A phenylalanine on one strand of the target is the most distinctive residue of this site, met by a cluster of hydrophobic side chains from the starting binder, a 65-residue minibinder. The target is an archaeal protein of the glyoxalase/bleomycin resistance protein/dioxygenase superfamily. All structures and binding effects described here are model predictions, and experiments might show otherwise.

Target sequence: MGLFYTSIRARDLKKSVDFYTKRMGMKVVERWSPVPGEKIVNLLSKDTGQRLRIMWYSKECEWYEPYKKGSEMDHLVFDVDDARKEYDRLVKNGAKAATKLFERPGMAMGFVKDPDGIWVGVRSEEGRKKK

Starting binder sequence: MRFTLVPDPARRMLTITSDRGEVFTLQLFPDSAVLREGDETVLQVDDPDDNRRFFRAFADFFAYH

Structure prediction before any mutation:
Amino acid sequence: MGLFYTSIRARDLKKSVDFYTKRMGMKVVERWSPVPGEKIVNLLSKDTGQRLRIMWYSKECEWYEPYKKGSEMDHLVFDVDDARKEYDRLVKNGAKAATKLFERPGMAMGFVKDPDGIWVGVRSEEGRKKK
Amino acid sequence: MRFTLVPDPARRMLTITSDRGEVFTLQLFPDSAVLREGDETVLQVDDPDDNRRFFRAFADFFAYH
């Protein structure tokens, strides 16, 4: 089990990316726009292997959420070997479910809330390898 | 497994198609968000404070390479 990424929202994507690259030494490892009005930048701190995901949404995007203090922390995701097992263990031990577990053969993802209400995802995917 | 996401802004919805031909819809409502496969609800969050986060988190899960 390991933290796969931390996801934050940014008001100004360019300023945020410039800060984390130019001032904090992270590298951009991936950019994409899954749908119109959403931009995602994945950053890596190569010294530690830590991943930061920056999410930006136009105000016209249907799942845009007005920025307010505290809402910049969007969610965390952990890679686990068996997301059903880990999800059930967390809920049994008192974590509040944020979603039910989504399951298909060879993959699963679901979210619980930590004690402070932060969304924490557990995900698994059999046979997946990064290239 | 890979997914293709097609937005339908008029319905506040994404259609999500897997490379196996499975079709899901993720739809945003004022007080909830719902993931469906055909007519079946797969997941639902009934919380206006979290419905957009559910939408973002799962849209990104489906879109991630």

That phenylalanine, target F102, contacts binder F24, L35, V42 and L43 from the strands and F58, F61 and F62 from the helix. Elsewhere, the binder helix meets target W63, F111 and W119, and binder R53 and R56 form salt bridges with target D74. Each round makes substitutions in the current lead, initially the starting binder, and is compared with it.

In round 1, introducing E22→K and F54→Y is predicted to lower binding sharply. Binder E22, on a strand, forms a salt bridge with target R104, and helix residue F54 rests against target T99 and W119. Lysine may be repelled by that arginine, and the tyrosine hydroxyl may lack a partner. The variant has no reliable modelled pose, so neither explanation can be checked.

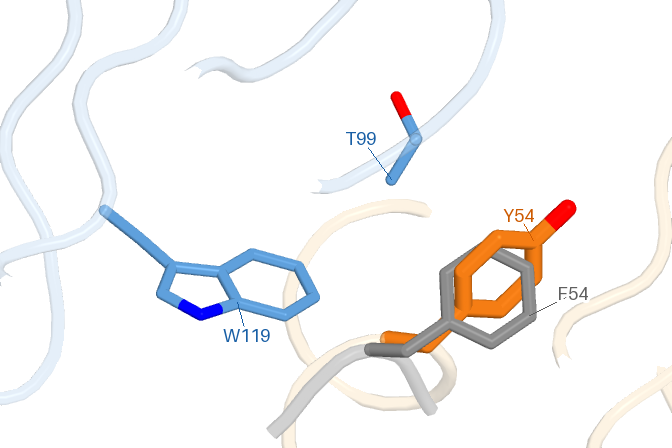
Binder F54→Y is shown with target T99 and W119, with the old side chain gray, the new one orange and target residues blue, as in all close-ups. Each close-up shows one of several predicted models, with close polar atoms joined by dashes; only those that persist from model to model count as bonds in the text.

In round 2, L43→K with D60→W is strongly unfavorable for predicted binding. Binder strand residue L43 lies against target K100 and F102, where another lysine would bring like charges together. Removing helix residue D60 could relieve repulsion from target E38, but tryptophan needs much more room. The complex is too uncertain to show which substitution is responsible.

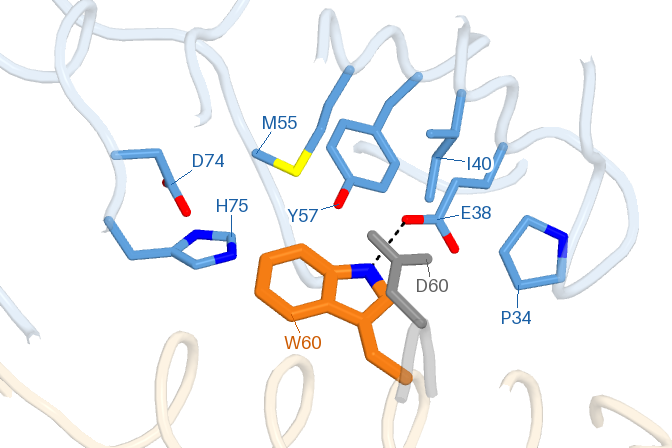
Binder D60→W is shown with target P34, E38, I40, M55 and Y57.

Given R12→M and R56→F, the round 3 variant is expected to roughly equal the current lead in binding. On a binder strand, M12 gives up the salt bridge to target E62 but touches both E62 and W63. In the helix, F56 loses salt bridges to target E65 and D74, escapes the like charge of R9, and lies against V35, E38, Y57, W63 and Y64. Added packing plausibly offsets the lost charge pairs, and the current lead is retained.

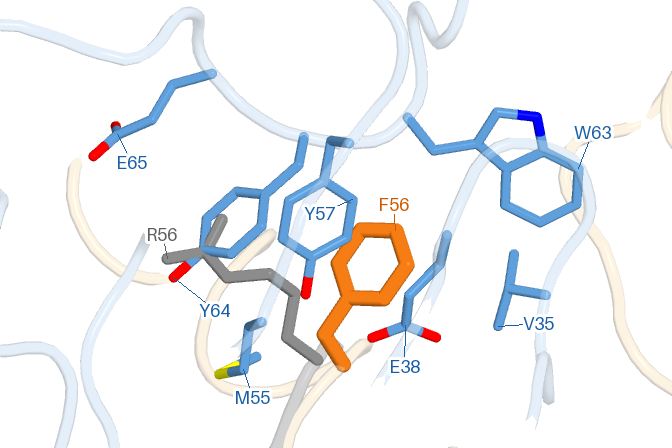
Binder R56→F is shown with target V35, E38, Y57, W63, Y64 and E65.

In round 4, D50→Y with F55→Y likely disfavors complex formation. Binder D50, in the loop before the helix, forms a salt bridge with target K113 and a hydrogen bond with W119, while helix residue F55 contacts target W63. Tyrosine at position 50 cannot keep the charge pair, which may explain the decline, although no dependable pose emerges.

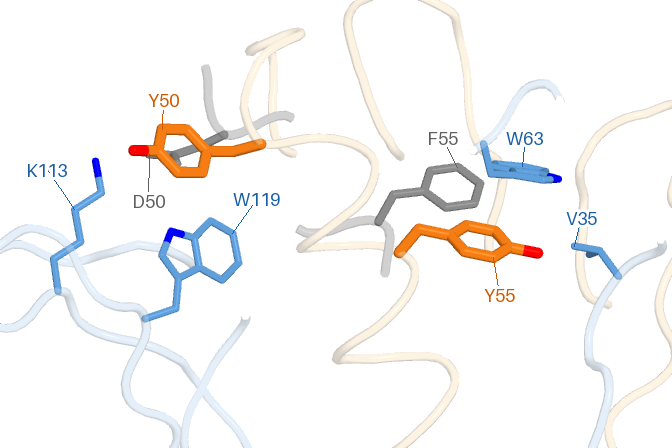
Binder D50→Y and F55→Y are shown with target V35, W63, K113 and W119.

Applied in round 5, D50→E and A57→M are predicted to be beneficial for binding. Binder E50 keeps the salt bridge to target K113, though not the hydrogen bond to W119. In the helix, A57 touches only target F111, whereas M57 reaches H75, F111 and W119. The longer, flexible side chain appears to fill space among these rings, though its contribution is not isolated. Both substitutions enter the current lead.

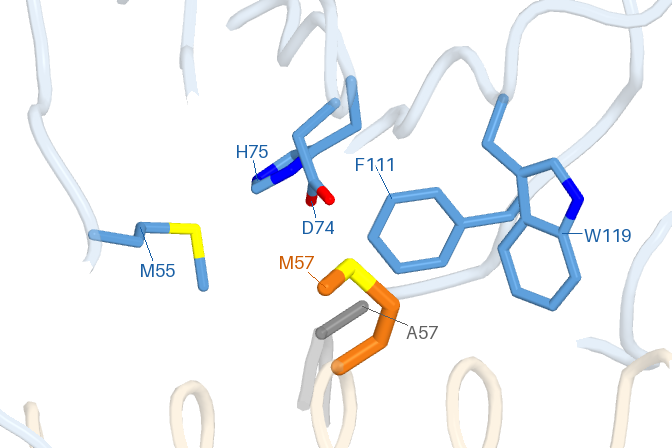
Binder A57→M is shown with target H75, F111 and W119.

In round 6, the predicted effect of L14→N and R53→F on binding is strongly negative. Binder strand residue L14 contacts target V35 and W63, and the polar asparagine holds on to neither. In the binder helix, F53 stays against target D74 and W119 but loses the arginine's salt bridge and its hydrogen bond to the D74 backbone. Either the hydrophobic or the polar loss could matter.

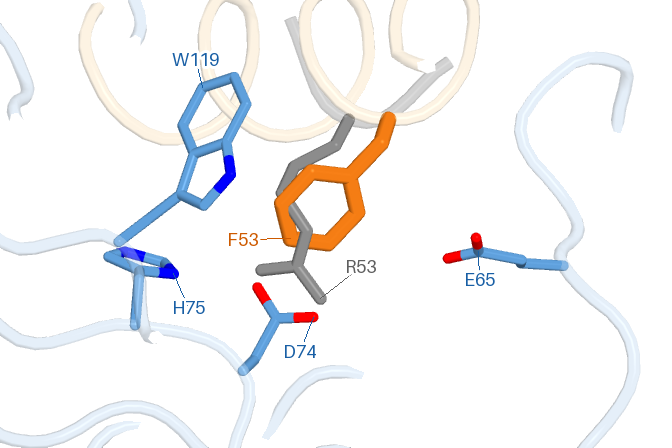
Binder R53→F is shown with target E65, D74, H75 and W119.

In round 7, introducing L43→E and F62→Y is predicted to lower binding. Binder E43 gains a hydrogen bond to the backbone of target K100 but gives up the leucine's contacts with L101 and F102. Helix residue Y62 still touches target F102, while binder L35 no longer does. Thinner hydrophobic cover on that ring is a plausible cause, and neither charge tried at position 43 appears in an improved variant.

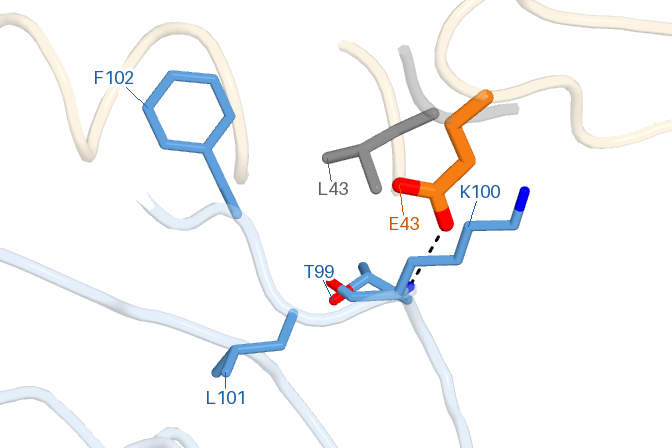
Binder L43→E is shown with target T99, K100, L101 and F102.

In round 8, E50→Q with R53→F is unfavorable for predicted binding. Binder Q50 forms a hydrogen bond to target W119 but has no salt bridge to K113. Binder F53 lies against target D74, H75 and W119, again without the polar links to D74. Losing these neighboring charge pairs probably outweighs the new contacts. The decline is smaller than in round 6, which also includes R53→F, hinting that L14→N carries a cost of its own.

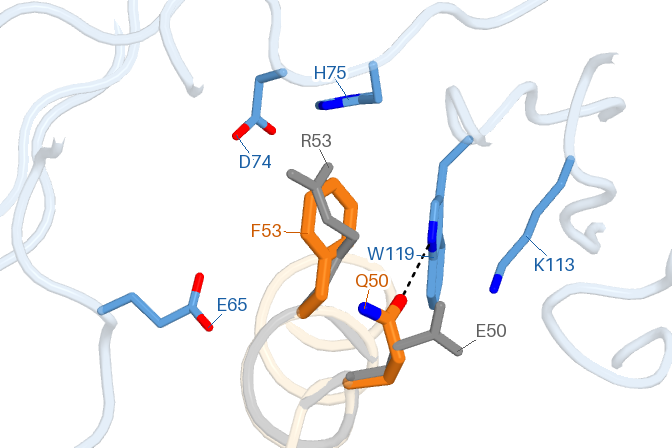
Binder R53→F and E50→Q are shown with target D74, H75, K113 and W119.

Given P7→Y and A63→S, the round 9 variant is expected to surpass the current lead in binding. Binder strand position 7 trades contact with target P36 for contact with E62 and W63. Near the end of the helix, S63 stays against target P34 and adds a hydrogen bond to W32, while binder Y64 gains one to target E30. The added aromatic packing and hydrogen bonds may both help, and the two substitutions are carried forward.

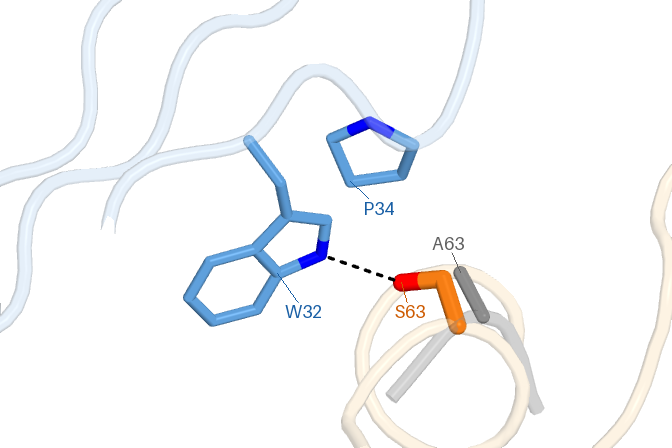
Binder A63→S is shown with target W32 and P34.

In round 10, R52→E with F54→Y likely disfavors complex formation to a large degree. In the current lead, helix residues R52 and F54 contact target W63 and T99, respectively. Glutamate would place a negative charge near the target loop bearing E62 and E65. As in round 1, the binder cannot be placed reliably, which casts suspicion on the shared F54→Y without isolating it.

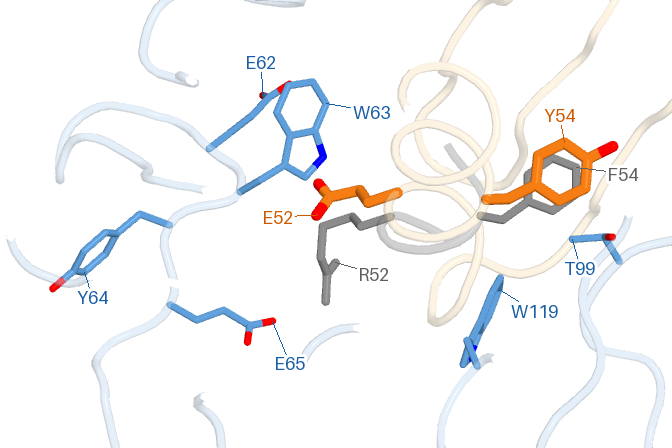
Binder F54→Y and R52→E are shown with target E62, W63, E65, T99 and W119.

Applied in round 11, M1→F and R56→P are predicted to be highly detrimental to binding. At the binder's N-terminus, F1 keeps contact with target M107 but loses a backbone hydrogen bond to E125. Binder P56 touches only target W63, giving up the hydrogen bond to Y57 and the salt bridges to E65 and D74. Unlike the phenylalanine of round 3, proline offers little packing in return, and it may also distort the helix.

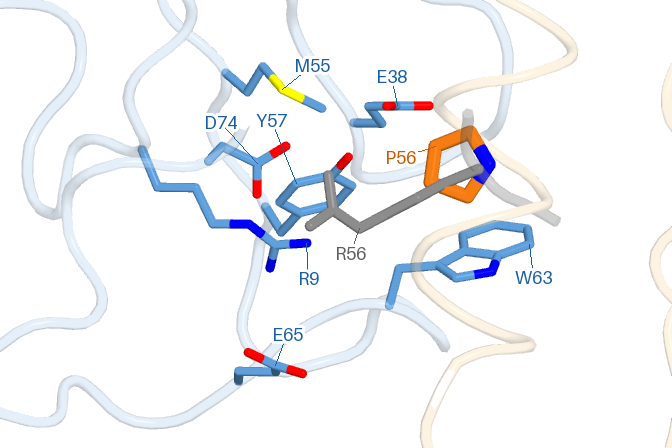
Binder R56→P is shown with target R9, Y57, W63, E65 and D74.

In round 12, the predicted effect of F24→R and F55→Y on binding is strongly negative. Binder strand residue F24 lies against target F102 and R104, so arginine would remove an aromatic contact and could repel R104. Binder F55→Y, beside target W63, also appears in round 4, and neither variant yields a trustworthy pose. The cost cannot be divided between the two substitutions.

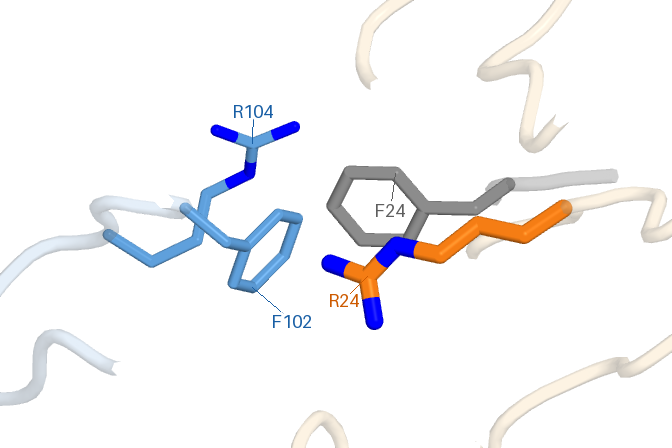
Binder F24→R is shown with target F102 and R104.

In round 13, introducing R53→M and M57→L is predicted to leave binding about the same. Binder L57 contacts target H75, F111 and W119, just as methionine does. Binder M53 rests against target D74 and W119 without the arginine's salt bridges to E65 and D74. A charge at position 53 therefore seems dispensable here, and the earlier declines with phenylalanine may reflect its rigid shape or the accompanying substitutions. The current lead is unchanged.

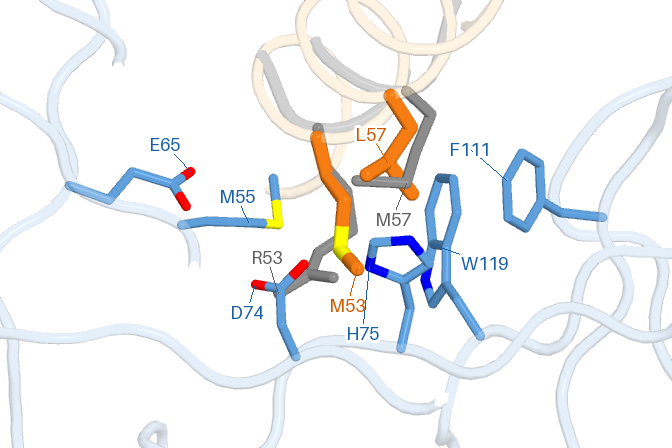
Binder M57→L and R53→M are shown with target E65, D74, H75, F111 and W119.

In round 14, F24→Y with R56→G is strongly unfavorable for predicted binding. Binder Y24 preserves contact with target F102 and R104 and adds a hydrogen bond to R104. Binder G56 makes no lasting contact with the target, and glycine tends to destabilize helices. Position 56 is thus the likelier source of the loss, consistent with a need for a large side chain against target Y57 and W63.

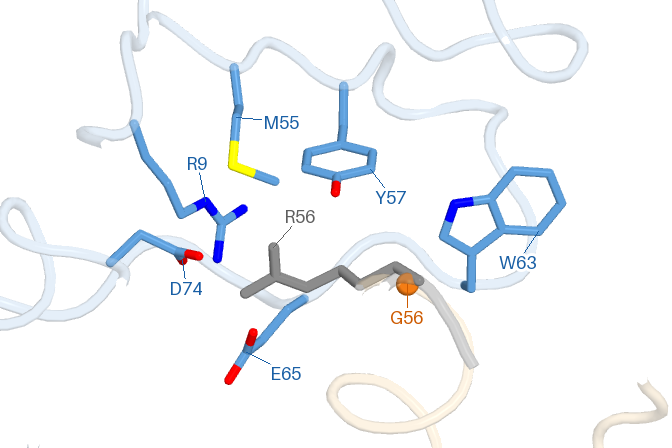
Binder R56→G is shown with target R9, Y57, W63, E65 and D74.

Given F58→W and H65→N, the round 15 variant is expected to outperform the current lead in binding. In the current lead, helix residue F58 touches target T99 and F102, and W58 extends this to M109, G110 and F111. The larger ring appears to cover this mostly hydrophobic strand surface more fully. At the binder's C-terminus, N65 makes a backbone hydrogen bond to target K131, where H65 has no stable contact. Either may contribute, and both are kept.

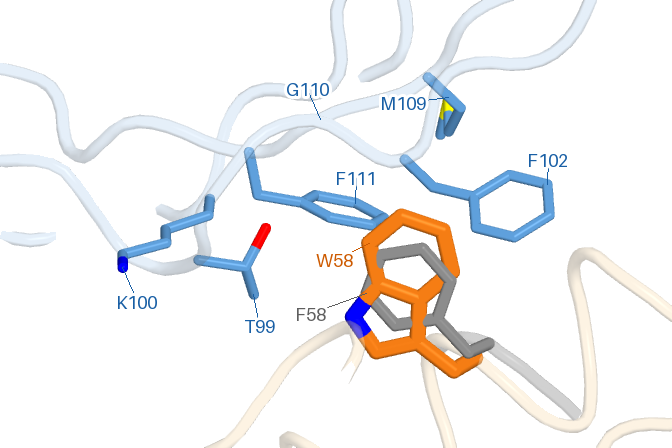
Binder F58→W is shown with target T99, F102, M109, G110 and F111.

In round 16, D39→R with E40→R likely leaves complex formation essentially unaffected. Neither binder D39, in a loop, nor E40, on the following strand, makes persistent contact with the target. Binder R39 also stays clear, while R40 comes near the like charge of target R104 without evident cost. These positions seem peripheral, and neither substitution is adopted.

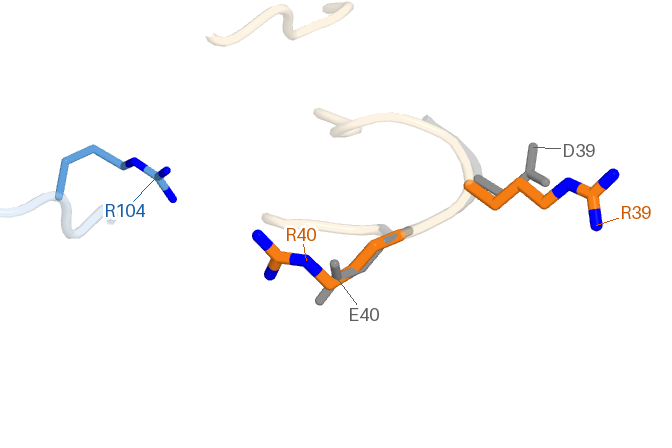
Binder E40→R and D39→R are shown with target R104.

Applied in round 17, F61→M and F62→G are predicted to be severely detrimental to binding. Helix residue F61 contacts target F102, M107 and M109, whereas M61 only grazes M107. Binder G62 loses contact with target F102, and binder W58 loses target T99 and M109. Removing both rings probably loosens the whole hydrophobic cluster, so the current lead stands.

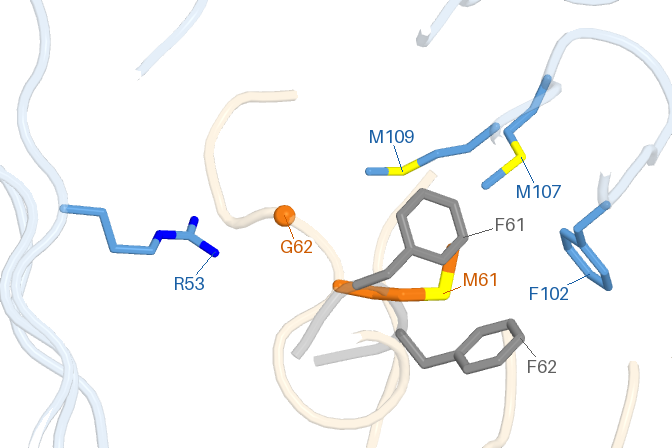
Binder F61→M and F62→G are shown with target R53, F102, M107 and M109.

The best design overall is the round 15 variant, which carries P7→Y, D50→E, A57→M, F58→W, A63→S and H65→N. It is predicted to bind far better than the starting binder, and its interface is modelled with confidence.

Final binder sequence: MRFTLVYDPARRMLTITSDRGEVFTLQLFPDSAVLREGDETVLQVDDPDENRRFFRMWADFFSYN

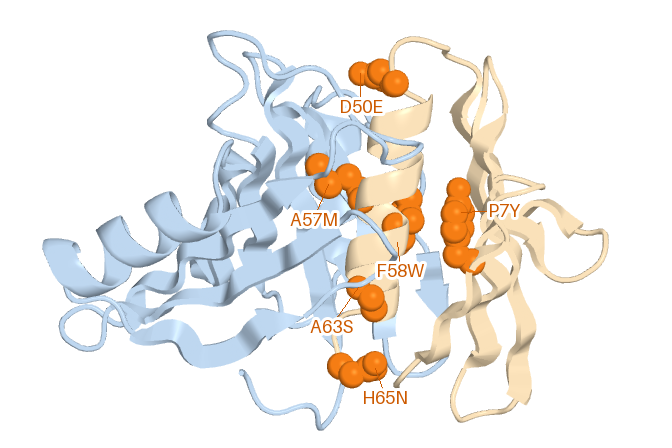
The final complex is shown with the target pale blue, the binder pale orange and side chains that differ from the start as orange spheres.

For this target, the predictions favor broad hydrophobic coverage of F102 and the nearby M107, M109 and F111. The binder supplies it with tryptophan at position 58, phenylalanine at 24, 61 and 62, and leucine at 43. Methionine or leucine at binder position 57 suits the space among target H75, F111 and W119. The target surface around V35 and W63 is met by binder Y7, L14 and F55. Binder position 56 appears to need bulk, with arginine retained and phenylalanine tolerated, while position 53 accepts arginine or methionine.

Around this core, the predictions favor acidic binder residues at position 50, facing target K113, and at 22, facing target R104, along with a small hydrogen-bonding side chain at 63 beside target W32. They argue against proline or glycine at binder position 56, removal of the rings at 61 and 62, charges at 24 or 43, asparagine at 14, phenylalanine at 53, and tyrosine at 54 or 55. Because every substitution is tested in a pair, these preferences for individual positions remain inferences.